Nanobody recognition of a helical site on TPR_4

A helical surface that mixes charged and nonpolar side chains poses a double problem: a binder must cover the nonpolar groups without stranding charges away from water or a partner. The target here is tetratricopeptide TPR_4 from Brevundimonas subvibrioides, possibly a single domain of it, and the binder is a nanobody. All structures and outcomes are computed, with no affinity measurements behind them.

Target sequence: MPEGRWAKILDLASDRAVRRPEIYHATRSGRHPGKLERVKIWRAIGNLTRAGLLTHTRQGFLATDDGRRALREAHRGQNG

Starting nanobody: EVQLVESGGGLVQAGGSLRLSCVASGIISSSDPLAWYRQPPGNERDWVATIVNGFTNYADSVKGRFTVSRDNAKNTLYLQMNSLEPEDTATYYCWDFDRDIWGQGTLVTVSS

The two are predicted to dock like this:
């Protein structure tokens, strides 16, 4: 699994739509992250969405086909 | 701390080509997603292209004309821009998804 907030978000959102609180709790660093960590996670969601890797549905955020491909390619890069 | 510095902008005639560079001051992995954005005068930043290892993706407005690539040995992201149009006029920024950091931008002006 590639490291980084972007990859964790896409992996979480690959099989089903997920909402912001679930993304925050699954991807935050540390036991007691500060307010800045939440801002960084929200910005990552927005940037992934603008890049076409994540989409916002009525049920939450879901990885697009492009998002899932990007995640797979990043994993291959870590292996070789 | 990683810093990003864009370069290669300038004035170019419509139909011309230009290559932008973005140099990272720290170590970045090929698995770290990097992107190009642009901000036309008086408008919001628009996504242009993304690269993650071998995966690339482009905004519809630039697909077929722009190519993103990276040289990991040089910690450098490139944007090759061909068949430039006046609508491509913007300040171009590189962006690191995971670190949420931006460069200061390089201005591209495409004249008729």
């Amino acid at each position: 699994m590639p490291e980084g907030r972007w990859a964790k978000i896409l992996d979480l959102a690959s099989d089903r739509a997920v909402r912001r609180p679930e993304i925050y709790h699954a991807t935050r660093s540390g036991r007691h992250p500060g307010k800045l960590e939440r801002v960084k996670i929200w910005r990552a969601i927005g940037n992934l969405t603008r890049a076409g890797l994540l989409t916002h549905t009525r049920q939450g955020f879901l990885a697009t086909d492009d998002g899932r491909r990007a995640l797979r390619e990043a994993h291959r890069g870590q292996n070789g | 701390e990683v810093q990003l510095v864009e370069s290669g902008g300038g004035l170019v005639q419509a139909g011309g080509s230009l290559r932008l560079s973005c140099v990272a001051s720290g170590i970045i992995s090929s698995s770290d997603p990097l992107a190009w954005y642009r901000q036309p005068p008086g408008n919001e930043r628009d996504w242009v292209a993304t690269i993650v290892n071998g995966f690339t993706n482009y905004a519809d407005s630039v697909k077929g004309r722009f190519t993103v690539s990276r040289d990991n040995a040089k910690n450098t992201l490139y944007l090759q821009m061909n068949s430039l149009e006046p609508e491509d006029t913007a300040t171009y920024y590189c962006w690191d998804f995971d670190r949420d950091i931006w460069g200061q931008g390089t201005l591209v002006t495409v004249s008729s």

Numbering is sequential along each chain. Target residues are identified as such; all others belong to the nanobody.

Initially, Pro33 in CDR1, Val52 in CDR2 and Asp98 in CDR3 surround target Trp6. Phe55 in CDR2 lies across a target helix near Ala70, framework Trp47 meets target Arg50 and Ala51, and Asp100 in CDR3 pairs with target Arg43. Each trial is compared with the reference, the best design so far, beginning with this one.

The first trial, V52T with D98M, ranks lower. Val52 packs against target Trp6 and Ala74, and Asp98 hydrogen-bonds to the backbone of target Arg5. The variant has no reliable pose, perhaps because threonine brings a hydroxyl to a nonpolar contact or because methionine cannot replace the carboxylate.

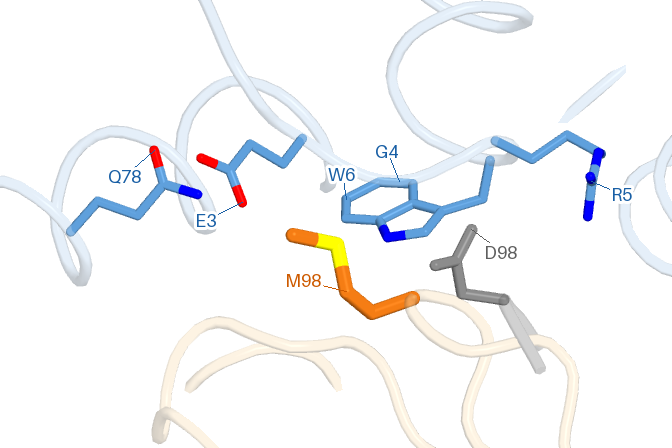
D98M near target Gly4, Arg5 and Trp6, with the old side chain gray, the new one orange and target residues blue. Each close-up shows one of several predicted models, with close polar atoms joined by dashes; a bond that most other predictions lack is treated as absent in the text.

S31R with F55L is disfavored by the calculation. Ser31 in CDR1 touches target Ala74, while Phe55 spans target Leu53, Asp66, Arg69, Ala70 and Glu73. Arginine may crowd the former contact and leucine underfill the latter, but the placement is too uncertain to tell.

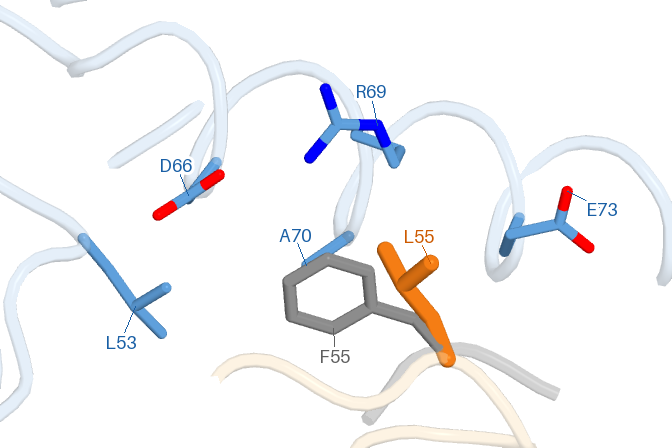
F55L beside target Leu53, Asp66, Arg69, Ala70 and Glu73.

V52A with N53D comes out behind in the prediction. Alanine trims the side chain lying on target Trp6. Asn53 in CDR2 donates a hydrogen bond to the backbone of target Glu73, whereas aspartate lacks that donor and brings like charges together. Either could explain the poorly defined complex.

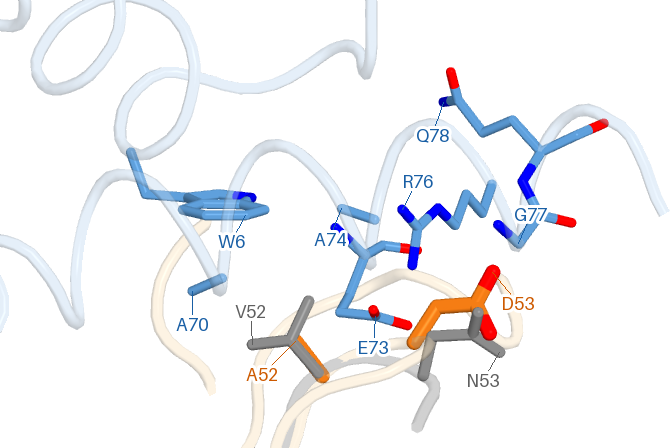
V52A and N53D, overlaid on the reference pose, near target Trp6, Glu73 and Ala74.

N53V with G54S ranks higher and becomes the reference. Val53 gives up the backbone hydrogen bond but packs on target Trp6 and Glu73. Ser54 hydrogen-bonds to that glutamate, which glycine only grazed. The pose shifts: Val52 exchanges target Ala74 for Leu53, Trp95 in CDR3 moves from target Asn47 to Arg43, and Asn57 in CDR2 bonds to the backbone of target Arg50. The gain may come from either mutation or the rearrangement.

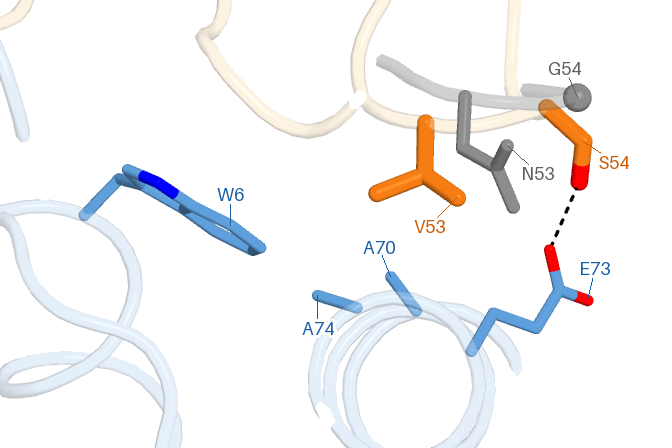
N53V and G54S near target Trp6 and Glu73, with the old binder overlaid on the new pose.

The calculation disfavors P33L with F55R, and yields no dependable pose. Leucine replaces the compact proline against target Trp6. Arginine replaces an aromatic ring with a positive charge, which might suit target Asp66 but could be repelled by target Arg69.

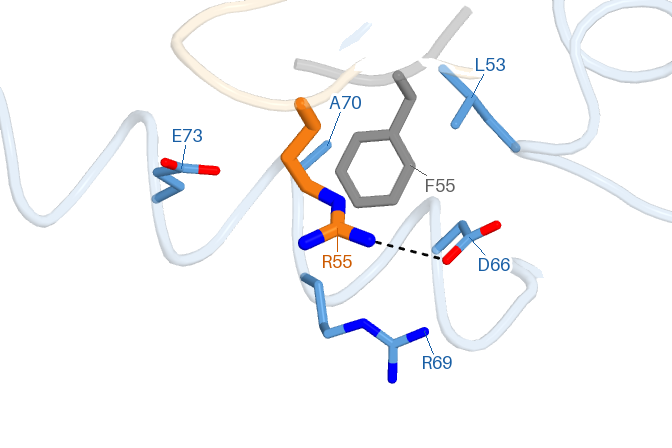
F55R among target Leu53, Asp66, Arg69, Ala70 and Glu73.

D32P with S54H comes out ahead and is carried forward. His54 keeps the hydrogen bond to target Glu73, and framework Tyr37 gains one to target Arg50. Neither residue at position 32 touches the target consistently, so any benefit from proline is probably indirect, perhaps a stiffer CDR1.

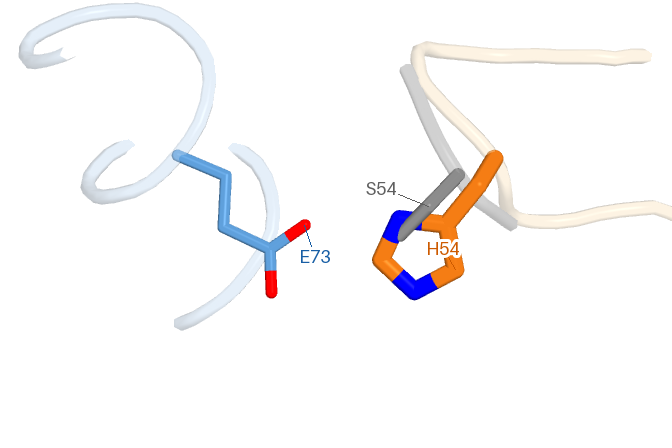
S54H beside target Glu73.

N57Q with D98R ranks far lower. In the reference, Asn57 bonds to the backbone of target Arg50, and Asp98 to the backbone of target Arg5 and Trp6. Glutamine may overreach, while arginine reverses the charge beside an already basic residue. No convincing arrangement emerges.

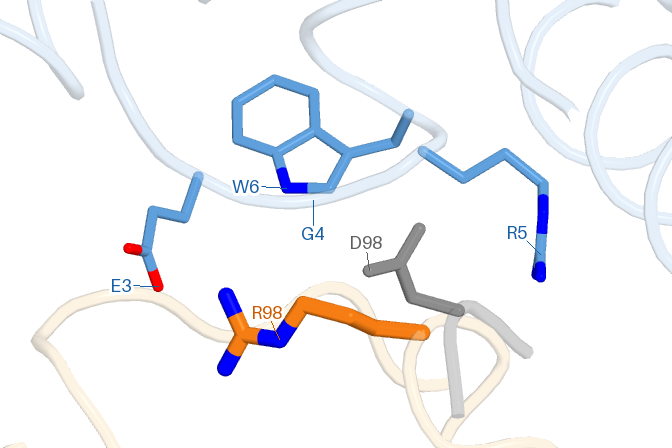
D98R, overlaid on the reference pose, near target Gly4, Arg5 and Trp6.

H54F with D98V is strongly disfavored. Phenylalanine cannot make the histidine's hydrogen bond to target Glu73, nor can valine's side chain accept bonds from the target backbone. Both polar groups go at once, so the loss of a defined pose cannot be assigned to either.

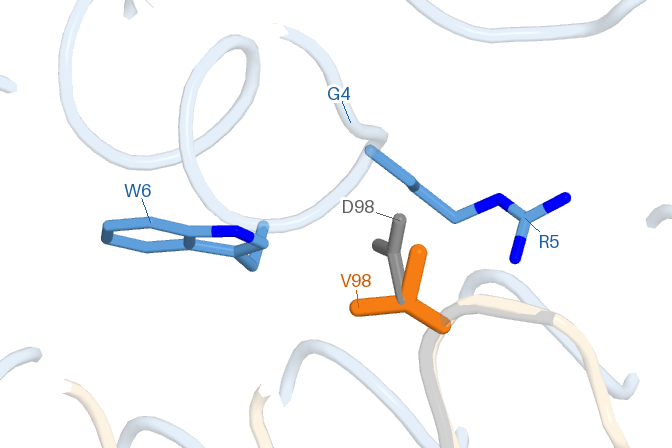
D98V, overlaid on the reference pose, beside target Gly4, Arg5 and Trp6.

V52Q with F97S falls far behind in the prediction. Val52 lies against target Trp6 and Leu53, a nonpolar setting that probably suits an amide poorly. Serine removes the CDR3 ring resting on target Asn47. The variant's position on the target is unresolved.

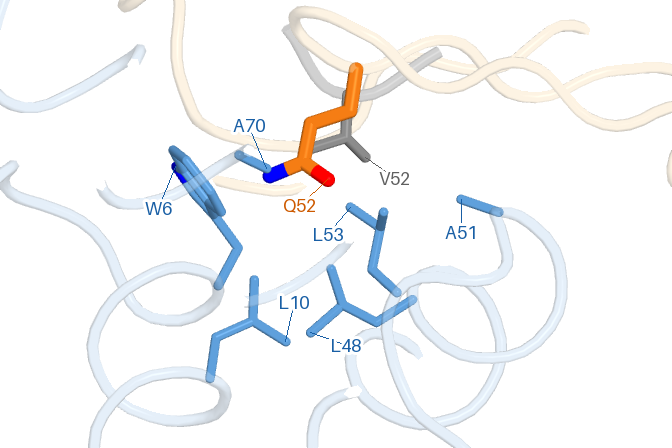
V52Q, overlaid on the reference pose, among target Trp6, Leu48, Leu53 and Ala70.

V52W with F97T also ranks far lower, again without a trustworthy pose. Tryptophan is largely nonpolar but may be too big for the space by target Trp6 and Leu53. This trial and the previous one both remove Phe97, which could alone account for the two outcomes.

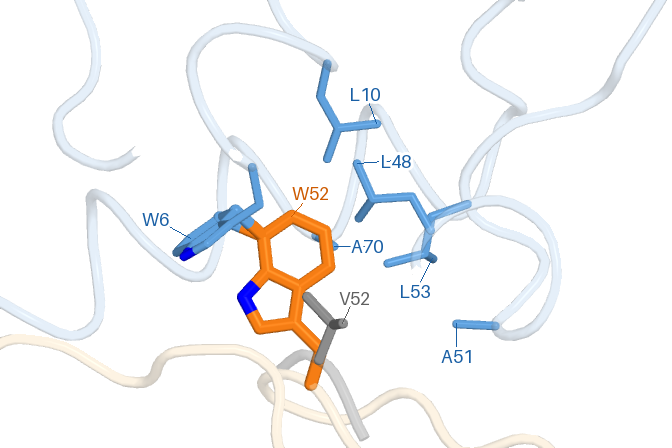
V52W among target Trp6, Leu48, Leu53 and Ala70.

P33M with D100E is strongly favored and becomes the reference. Met33 keeps the contact with target Trp6 and reaches target Leu53, as Val52 leaves both. Asp100 lay against target Lys40 and paired with target Arg43; the longer Glu100 instead forms a salt bridge with target Arg5. In the shifted pose, Pro32 meets target Ala74, and Tyr37 transfers its hydrogen bond to the backbone of target Asn47. Greater reach plausibly helps at both positions, though neither is tested alone.

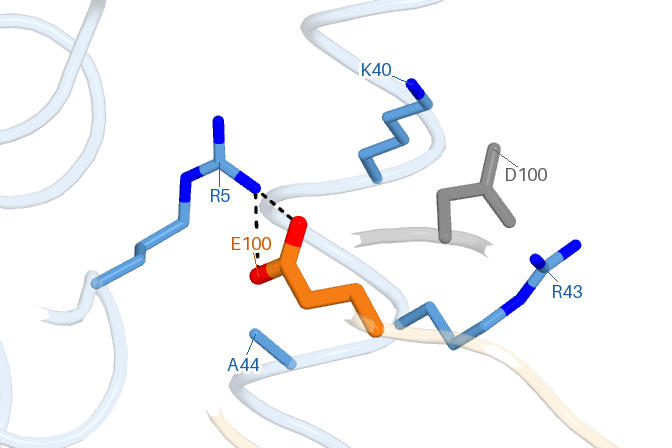
D100E with target Arg5, Lys40, Arg43 and Ala44.

H54S with R99N ranks about level, and the reference stays. His54 has by now lost steady contact with the target, and serine only brushes target Glu73. Position 99 in CDR3 has no consistent partner before or after, which fits the unchanged outcome.

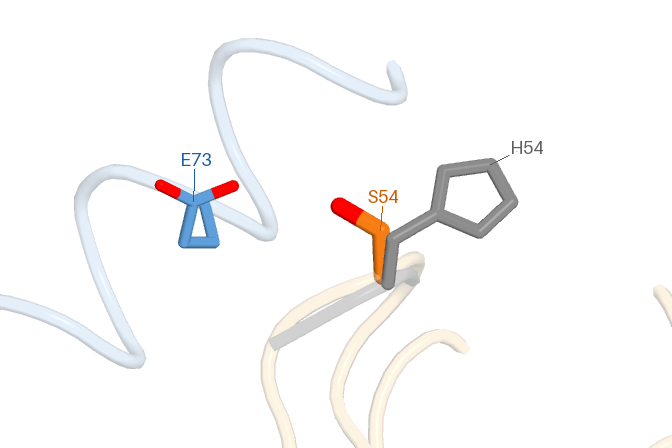
H54S near target Glu73.

F55T with E100D comes out far behind. Threonine is unlikely to cover target Arg69, Ala70 and Glu73 as the ring does. Aspartate, serviceable in the earlier poses, may be too short to reach target Arg5 in this one. The model offers no secure placement to distinguish these explanations.

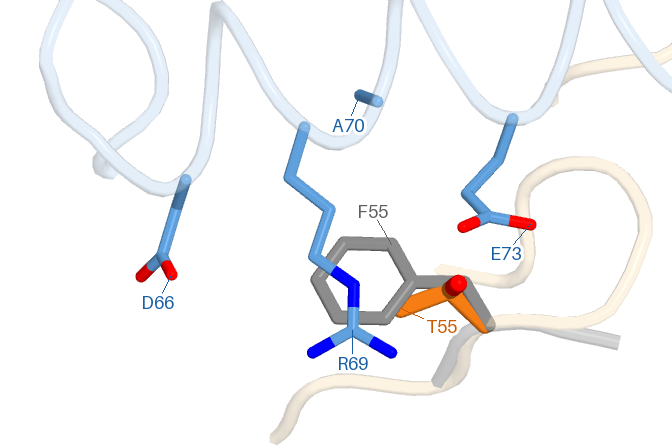
F55T, overlaid on the reference pose, beside target Asp66, Arg69, Ala70 and Glu73.

H54S with D98S leaves the ranking essentially unchanged and is not retained. Position 54 stays out of steady contact, and Ser98 preserves the aspartate's hydrogen bond to target Trp6. In this pose, a small hydrogen-bonding group appears sufficient at 98, even without a charge.

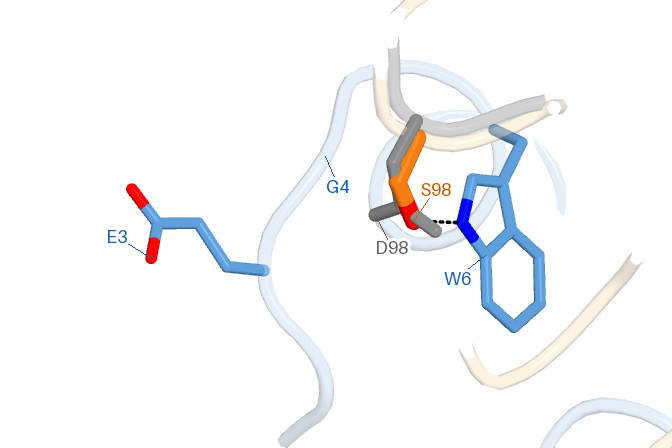
D98S near target Glu3, Gly4 and Trp6.

D98A with E100Y is heavily disfavored, and its pose is indeterminate. Alanine lacks the side-chain oxygen that aspartate and serine offer target Trp6, while neutral tyrosine cannot form the salt bridge to target Arg5. Either loss could matter.

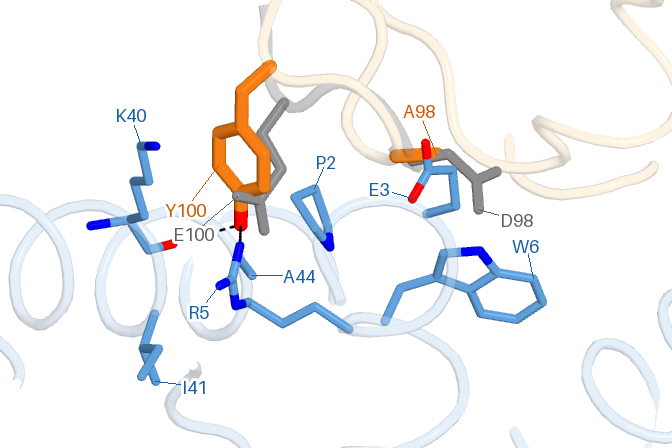
E100Y and D98A near target Arg5, Trp6 and Lys40.

V53Y with F97M ranks much lower. Val53 now only skims target Glu73, Ala74 and Gly77, where tyrosine might collide with the helix. Phe97 packs against target Trp6, Asn47 and Leu48, and flexible methionine may substitute poorly for its flat ring. The variant does not dock convincingly.

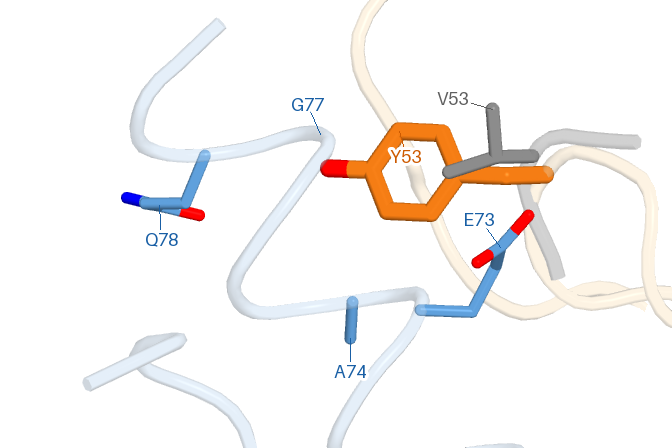
V53Y beside target Glu73, Ala74, Gly77 and Gln78.

M33H with F97Y lands far behind in the prediction, with no well-defined complex. Both mutations add polarity around target Trp6: an imidazole where methionine meets target Leu53, and a hydroxyl on the ring that meets target Leu48. Burying these groups without partners would be costly, a plausible cause of the drop.

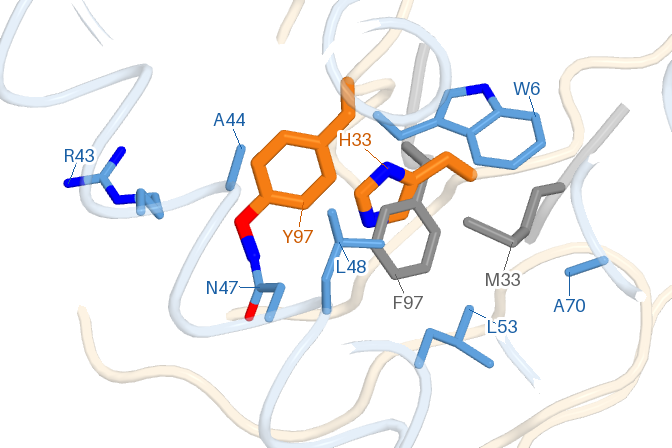
F97Y and M33H among target Trp6, Asn47, Leu48 and Leu53.

The best design overall is the reference established by P33M with D100E. It carries D32P, P33M, N53V, G54H and D100E, ranks far higher than the start, and has a confidently predicted interface.

Final nanobody: EVQLVESGGGLVQAGGSLRLSCVASGIISSSPMLAWYRQPPGNERDWVATIVVHFTNYADSVKGRFTVSRDNAKNTLYLQMNSLEPEDTATYYCWDFDREIWGQGTLVTVSS

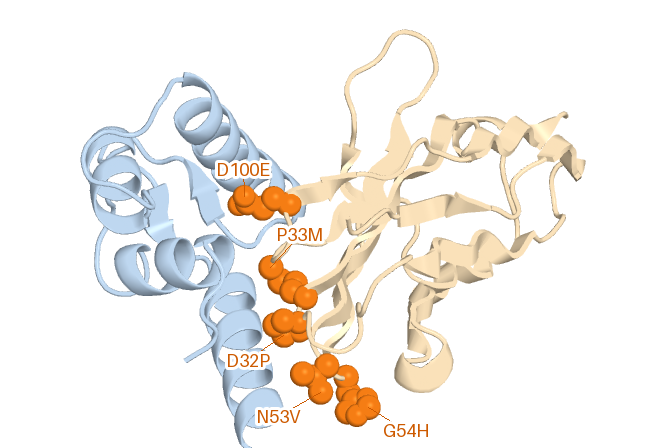
The final complex, with the target pale blue, the binder pale orange and side chains that differ from the start as orange spheres.

The predictions favor nonpolar cover for target Trp6 and its neighbors Leu48, Leu53 and Ala74, supplied by proline at 32, methionine at 33 and phenylalanine at 97. Valine at 52 and phenylalanine at 55 cover the target helix around Ala70 and Glu73. Trp47, Trp95 and Trp102 extend the packing over target Arg43, Asn47, Arg50 and Ala51.

The favored polar groups are a small hydrogen-bonding residue at 98, aspartate or serine, for target Trp6, and glutamate at 100 for target Arg5. Tyr37 bonds to the backbone of target Asn47, and Asn57 to target Asp66. Positions 54 and 99 appear tolerant in the final pose.

The calculations argue against replacing Phe55, Phe97 or Val52, adding polarity at 33 or bulk at 53, putting nonpolar or positive side chains at 98, and shortening or neutralizing Glu100. Because every trial pairs two mutations, these preferences are inferences from combinations, and their effects on affinity remain predictions.